Scientist: A tryptophan sits on one strand of this site, right beside a loop arginine. What protein is it part of?

Colleague: An archaeal OB domain-containing protein, and our binder is a nanobody. Every structure and binding effect here comes from calculation, with nothing measured.

Scientist: The target sequence is MKAKDLRAESKVDSIELTVTSKGEVREFSSRSGAVGKVCDCKVKDADGDELQVTLWNEEIERVQANDRIRISNGWVREWRGNLQVSAGRYGRLEVLK

The starting nanobody, numbered sequentially along its chain, is QVQLVESGGGLVQTGGSLRLSCAASGRINDRYTIGWFRQAPGKEREFVSSIDLGLDIMFYANSVKGRFTISRDNAKNTVYLQMNSLKAEDTAVYYCAAVRYTGATAYKVEVYDYWGQGTQVTVSS

A model of the two together, with the target as the first chain:
Amino acid sequence: MKAKDLRAESKVDSIELTVTSKGEVREFSSRSGAVGKVCDCKVKDADGDELQVTLWNEEIERVQANDRIRISNGWVREWRGNLQVSAGRYGRLEVLK
Amino acid sequence: QVQLVESGGGLVQTGGSLRLSCAASGRINDRYTIGWFRQAPGKEREFVSSIDLGLDIMFYANSVKGRFTISRDNAKNTVYLQMNSLKAEDTAVYYCAAVRYTGATAYKVEVYDYWGQGTQVTVSS
């Protein structure tokens, strides 16, 4: 899939993206009191269309700027016309070589 | 159409506690993040805490970690900020804010679409 195929509030089966930059890492707390980390990064698809990917916990250390990544069984959100994709609990993020 | 009303502000001594409430009306659901911001005289509005209602995760500014706790009422569209161990530097007008958004940028004022009118918190020695 490509960015133009994505729909807000829906699943994405598989999308390949190139990371252009990583944002600030922030800590969060869960309801159980466990601590985690989150980081938004800017990415592009093969057509050069820009979107955002949210990285969670260990994903943050695995992904660097300029990496190619694949998100499988991910989730799409939207803010002010900007698409945001994450693997979430049930999806997978792979760094491609 | 989201309306936010803060309550629970007031005067309290250093070391005391207050609980702020943010009552939301309109179309608040699990796609929203609710944030607390504060503004002291002569300073810019700054992030205090937020809760992503869908993921049920919470964020805190470093200055309030361990002292403030954000929570939600499962039965009502209300978010709370429990403020313990209050200090003089916590004196400010506290604002509740909402956005249909998630991710790491919910600490930025410009991200939020809806704002309450604010409630004054004054911490005296």

Where do they meet?

Colleague: The nanobody's CDR1 reaches target Glu9. CDR2 lies against the target strand carrying Phe28 and also meets Trp56 and Arg77. CDR3 spans target Arg26, Val38 and that tryptophan and arginine, Trp79 and Arg80. Each round edits the reference, our best design so far.

Scientist: Would Thr102Ser + Ala104Val + Tyr112Met bind better or worse than the start?

Colleague: Better, by prediction, so it becomes the reference. All three sit in CDR3. Ser102 packs against target Trp79, while Met112, like the tyrosine, only grazes Arg80. Val104 rests on target Val38 and Asp40, and its backbone hydrogen bond moves from Asp40 to Arg26. The branched side chain may fill this spot better, though no edit is isolated.

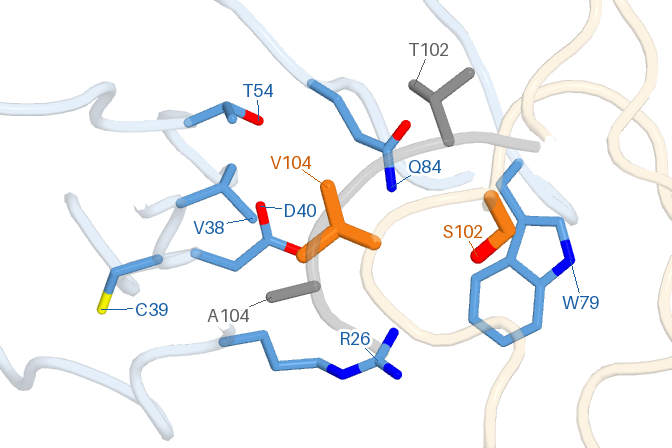
Ala104Val and Thr102Ser near target Arg26, Val38, Asp40 and Trp79, with old side chains gray, new ones orange and target residues blue. In every panel, a dashed line is a polar contact in that particular model; the text goes by what most predictions agree on, which may be fewer bonds.

Scientist: How would you describe the impact of Arg31Lys + Arg100Tyr + Val111Phe?

Colleague: Negative, the prediction says. In CDR1, Lys31 keeps the salt bridge to target Glu9, and in CDR3, Phe111 keeps valine's contacts with Trp79 and Arg80. Tyr100, however, gives up arginine's salt bridge to Glu9, which is a plausible cost.

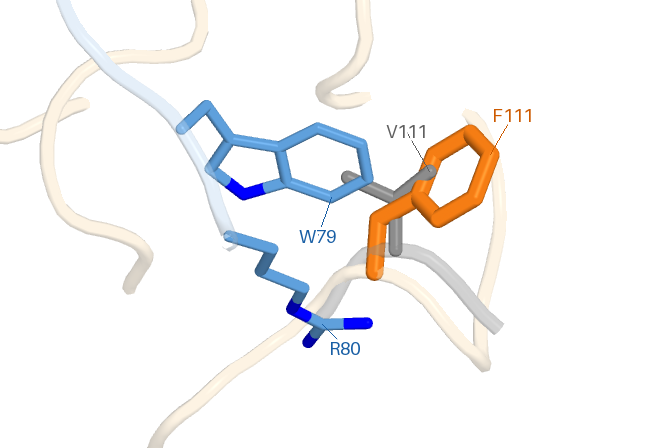
Val111Phe beside target Trp79 and Arg80.

Scientist: Is binding diminished with Arg31Asp + Val104Ala + Met112Tyr?

Colleague: Yes, predicted binding is diminished. Asp31 puts a negative charge beside target Glu9, where there was a salt bridge. Ala104 retains only the contact with target Val38, and position 112 still just brushes Arg80. Repulsion and lost packing could both contribute.

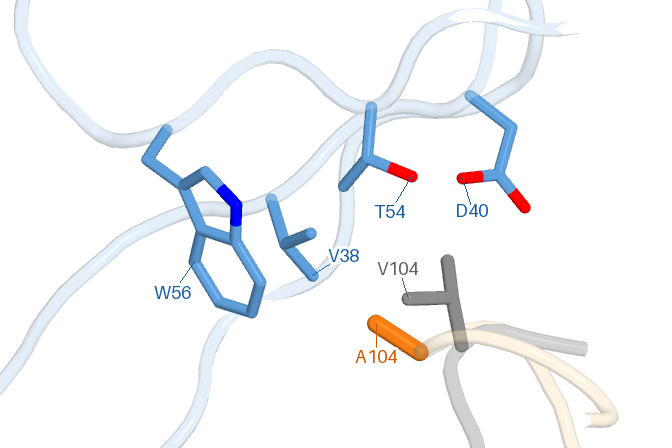
Val104Ala near target Val38, Asp40, Thr54 and Trp56.

Scientist: Is Asp56Glu + Gly103Ala + Asp113Asn a gain or a loss?

Colleague: A computed loss. Glu56 in CDR2 keeps the salt bridge to the target's Arg31 but stops packing against it. In CDR3, Ala103 adds a backbone hydrogen bond to target Arg26, while neutral Asn113 loses the salt bridge to Arg80. The losses apparently outweigh the new bond.

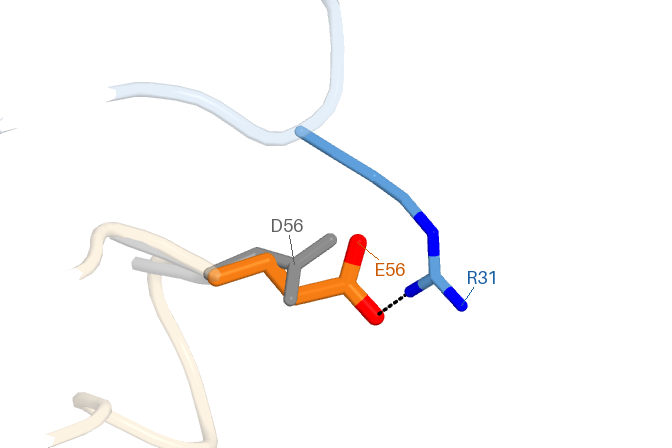
Asp56Glu beside the target's Arg31.

Scientist: Would Tyr101Gly + Ser102Ala bind better or worse?

Colleague: Worse than the reference, as modelled. Tyr101 hydrogen-bonds to target Glu9 and packs against Glu9 and Arg77, which glycine has no side chain to replace. Ala102 shifts from target Trp79 to Arg77 and pairs backbones with Glu78. Nanobody Leu55 gains contact with Arg77, but nanobody Arg31 loses its salt bridge and Glu110 its backbone bond to target Arg80.

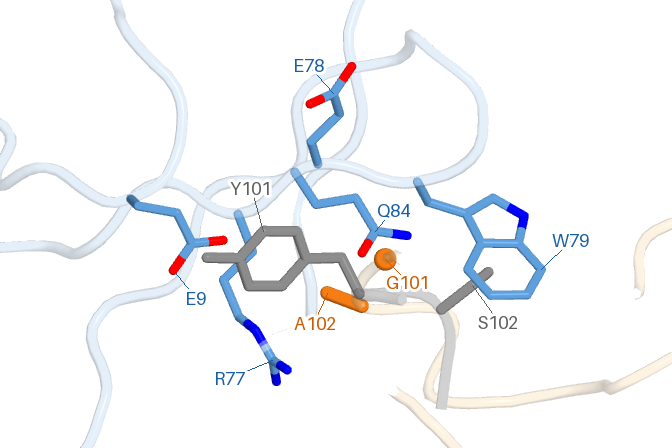
Tyr101Gly and Ser102Ala near target Glu9, Arg77, Glu78, Trp79 and Gln84.

Scientist: What is the impact of Tyr101Gly + Ser102Ala + Ala106Phe?

Colleague: Positive, by prediction, and this is the new reference. Ala106 has no steady contact, whereas Phe106 packs against target Trp79. Gly101 again contributes little contact, and Ala102 meets target Arg77 and makes a backbone hydrogen bond to Gln84. Only Phe106 separates this design from the previous one, so it earns the credit in this background, probably by covering the tryptophan with another aromatic ring.

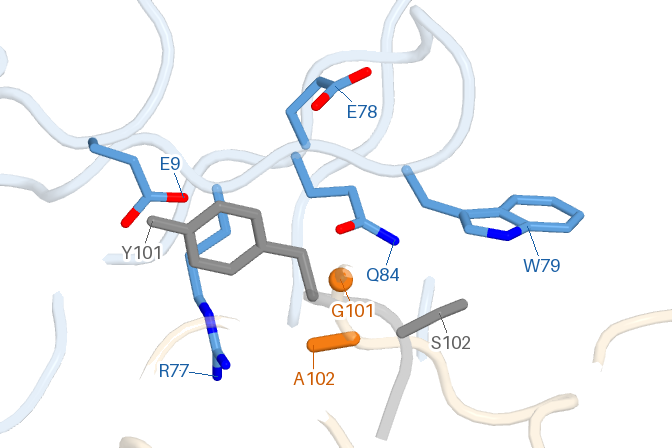
Tyr101Gly and Ser102Ala with target Glu9, Arg77, Glu78, Trp79 and Gln84.

Scientist: Does Asp56Gln + Val104Leu diminish binding?

Colleague: No, predicted binding is about the same, and the reference stays. Gln56 replaces the salt bridge to the target's Arg31 with a hydrogen bond. Leu104 keeps the packing on target Val38, Cys39 and Asp40, though it loses some of valine's other contacts. Both seem tolerable substitutes.

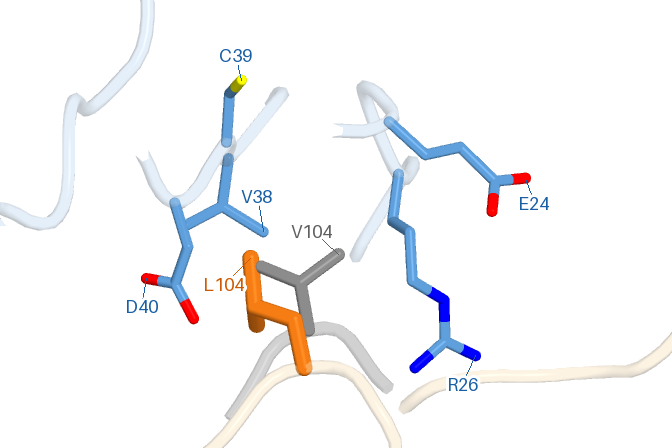
Val104Leu among target Glu24, Arg26, Val38, Cys39 and Asp40.

Scientist: Is Asp56Trp + Ile57Phe a gain or a loss?

Colleague: Seemingly a wash in the prediction, so neither is kept. The nanobody's new Trp56 loses the salt bridge but packs against the target's Arg31 and pairs backbones with it. Phe57 keeps isoleucine's contacts with the target's Phe28 and Trp56, and adds Ser30. This part of CDR2 appears to have room for large rings.

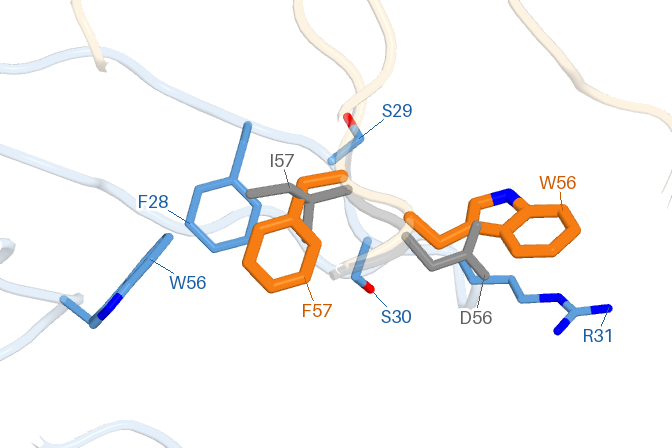
Ile57Phe and Asp56Trp near the target's Phe28, Ser30, Arg31 and Trp56.

Scientist: Would Val99Ile + Gly103Glu + Phe106Leu bind better or worse?

Colleague: Far worse, by prediction. Ile99 gains packing on target Arg80, and both Glu103 and Leu106 touch Trp79. But nanobody Val104 loses packing on target Arg26 and Cys39, and its bond to Asp40. Replacing a flexible glycine near that aspartate with an acid may distort CDR3, and leucine may cover the tryptophan less well.

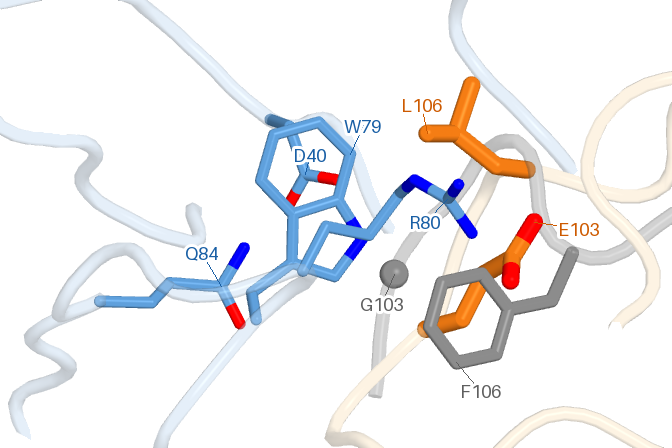
Gly103Glu and Phe106Leu near target Asp40, Trp79, Arg80 and Gln84.

Scientist: How would you describe the impact of Arg31His + Phe59Leu + Val111Phe?

Colleague: Strongly negative, as computed. Phe59 in CDR2 spans target Arg26, Glu27, Phe28 and Val38, whereas leucine reaches only Phe28. Nanobody Val104 also loses hold of Arg26. His31 trades the salt bridge to target Glu9 for a hydrogen bond, and Phe111 keeps the existing contacts. I suspect the missing ring at 59 most.

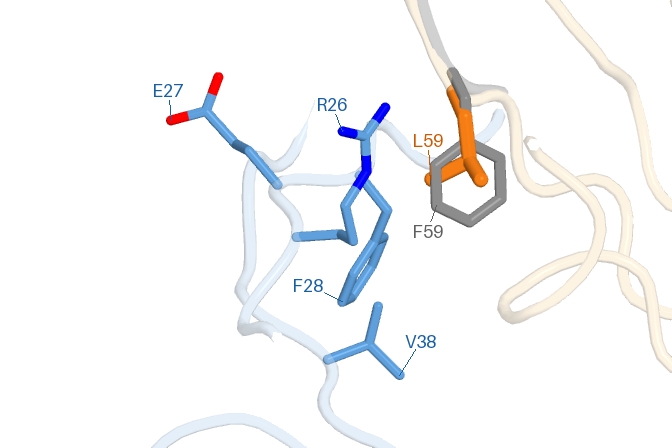
Phe59Leu against target Arg26, Glu27, Phe28 and Val38.

Scientist: Is binding diminished with Asp56Tyr + Gly101Arg + Tyr107Leu?

Colleague: Yes, sharply, in the prediction. Arg101 gains a salt bridge to target Glu9 but brings its positive charge close to Arg77. Tyr107 in CDR3 hydrogen-bonds to target Glu24 and packs on Glu24 and Arg26, while leucine makes no lasting contact. Tyr56 loses a salt bridge, but earlier neutral substitutes there seem tolerated, so the other edits are likelier causes.

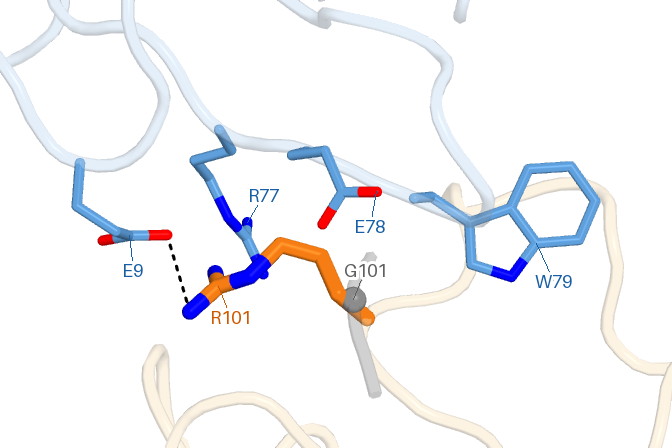
Gly101Arg near target Glu9, Arg77, Glu78 and Trp79.

Scientist: Is Val104Pro + Tyr107Lys a gain or a loss?

Colleague: A large predicted loss. Pro104 keeps the backbone bond to target Arg26 but loses valine's packing and the bond to Asp40. Proline is rigid and has no backbone NH to donate. Lys107 loses the contact with target Glu24 and sets a like charge against Arg26.

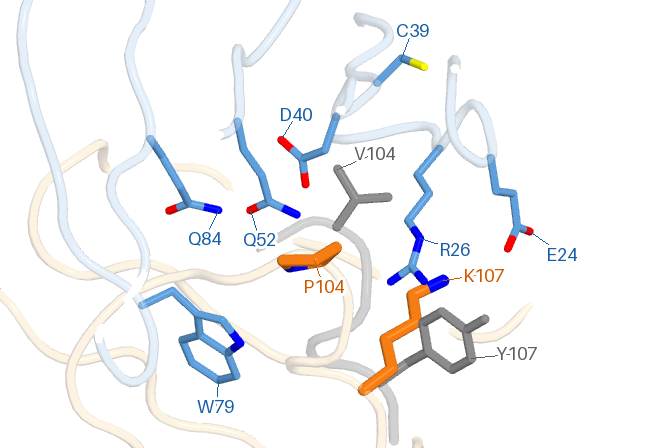
Val104Pro and Tyr107Lys near target Glu24, Arg26, Cys39 and Asp40.

Scientist: Would Leu55Ile + Met112Tyr bind better or worse?

Colleague: Better, as modelled, and both edits carry forward. Ile55 in CDR2 still packs on the target's Trp56 but drops leucine's contact with Arg77. Tyr112, the starting residue restored, only skims target Arg80, as methionine does. The contacts don't explain this gain.

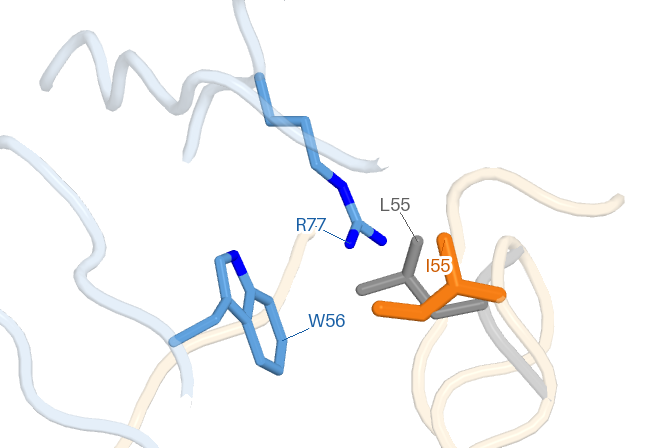
Leu55Ile beside the target's Trp56 and Arg77.

Scientist: What is the impact of Asp52Asn + Ile55Phe?

Colleague: Very negative, by prediction. Asp52 in CDR2 forms a salt bridge with target Arg77, while asparagine, similar in shape but uncharged, has no steady contact. Phe55 still meets the target's Trp56. Nanobody Arg100 also loses its salt bridge to target Glu78. The missing charge looks responsible, though added bulk at 55 could contribute.

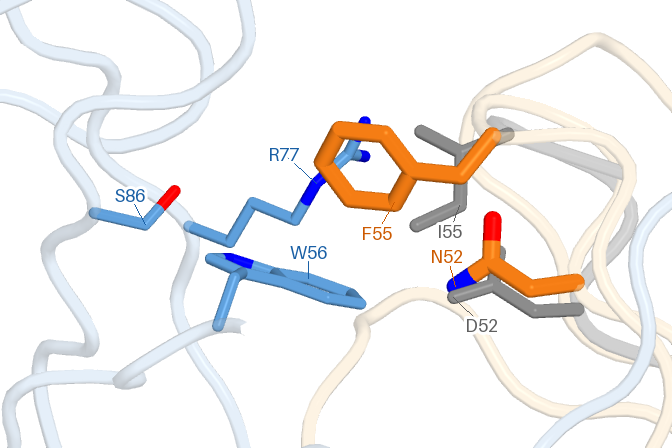
Ile55Phe and Asp52Asn near the target's Trp56, Arg77 and Ser86.

Scientist: Does Asp52Trp + Val104Asn + Tyr107Asp diminish binding?

Colleague: Yes, predicted binding falls steeply. Trp52 packs on the target's Trp56 but forfeits the Arg77 salt bridge. Asn104 adds a hydrogen bond to target Glu24's backbone but leaves Val38 and Cys39. Asp107 forms a salt bridge with target Arg26 in place of tyrosine's contacts, and nanobody Phe106 comes off Trp79. The new contacts apparently cannot repay those losses.

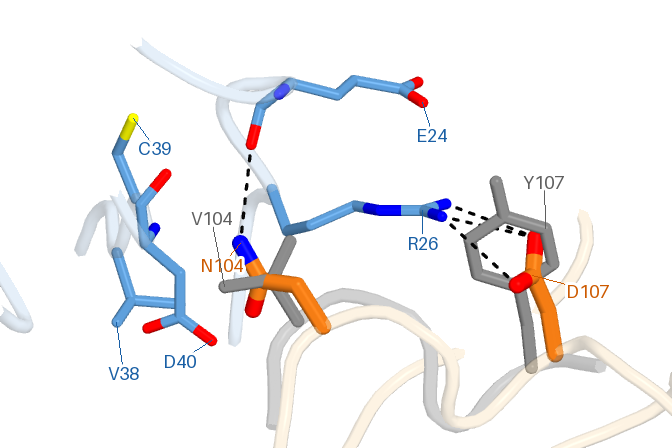
Val104Asn and Tyr107Asp among target Glu24, Arg26, Val38, Cys39 and Asp40.

Scientist: Is Asp52Asn + Val104Ala + Glu110Asp a gain or a loss?

Colleague: A large computed loss, with the nanobody's placement too uncertain to read new contacts. The edits remove the charge facing target Arg77, shrink the side chain on Val38, and shorten the CDR3 residue whose backbone bonds to Arg80. The first two also appear in earlier losing rounds, but blame remains shared.

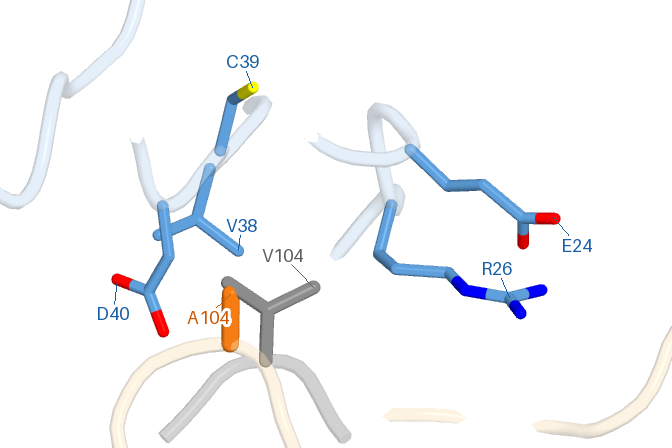
Val104Ala with target Glu24, Arg26, Val38, Cys39 and Asp40.

Scientist: Would Phe59His + Gly103Asp bind better or worse?

Colleague: Far worse, by prediction, and again no reliable binding arrangement emerges. Histidine is smaller and more polar than the phenylalanine lying across target Phe28 and Val38. Asp103 adds an acid where glycine sits close to target Asp40. Either could unsettle the interface.

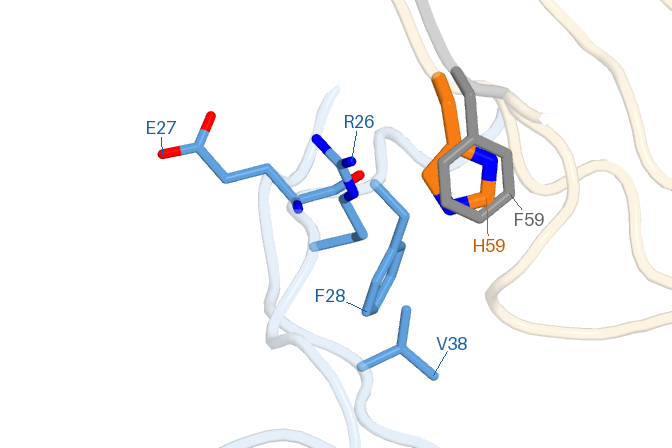
Phe59His with target Arg26, Glu27, Phe28 and Val38.

Scientist: Which design is best overall?

Colleague: The reference from the Leu55Ile + Met112Tyr round, predicted to bind far better than the start, with a confidently modelled interface. Its net edits are Leu55Ile + Tyr101Gly + Thr102Ala + Ala104Val + Ala106Phe.

Its sequence is QVQLVESGGGLVQTGGSLRLSCAASGRINDRYTIGWFRQAPGKEREFVSSIDLGIDIMFYANSVKGRFTISRDNAKNTVYLQMNSLKAEDTAVYYCAAVRGAGVTFYKVEVYDYWGQGTQVTVSS

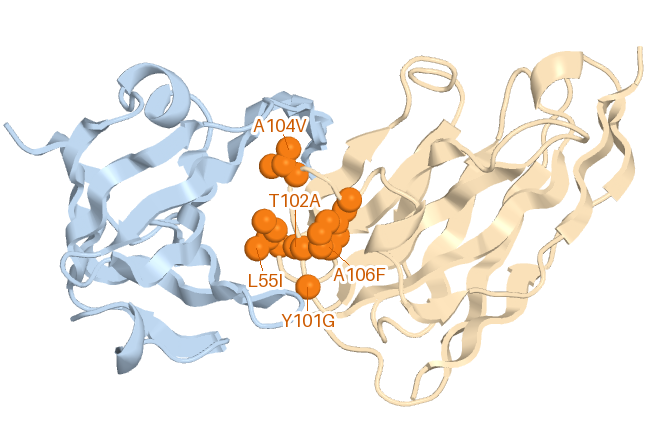
The final complex, target pale blue and nanobody pale orange, with side chains that differ from the start as orange spheres.

Scientist: So what does this target want from a binder?

Colleague: The predictions favor an aromatic ring at nanobody position 106 against target Trp79, the one cleanly isolated gain. Other preferences are inferred from combined edits. They include valine or leucine at 104 over target Val38, phenylalanine at 59 across the Phe28 strand, tyrosine at 107 against Glu24 and Arg26, and isoleucine at 55 on Trp56.

They also favor matched charges: nanobody Asp52 with target Arg77, Asp113 with Arg80, Arg100 with Glu78, and the nanobody's Arg31 with Glu9. Nanobody positions 56 and 57 look more forgiving. The predictions argue against replacing Gly103, especially with an acid, removing the charge at 52, giving up the rings at 59 and 107, or placing like charges beside target Glu9, Arg26 or Arg77.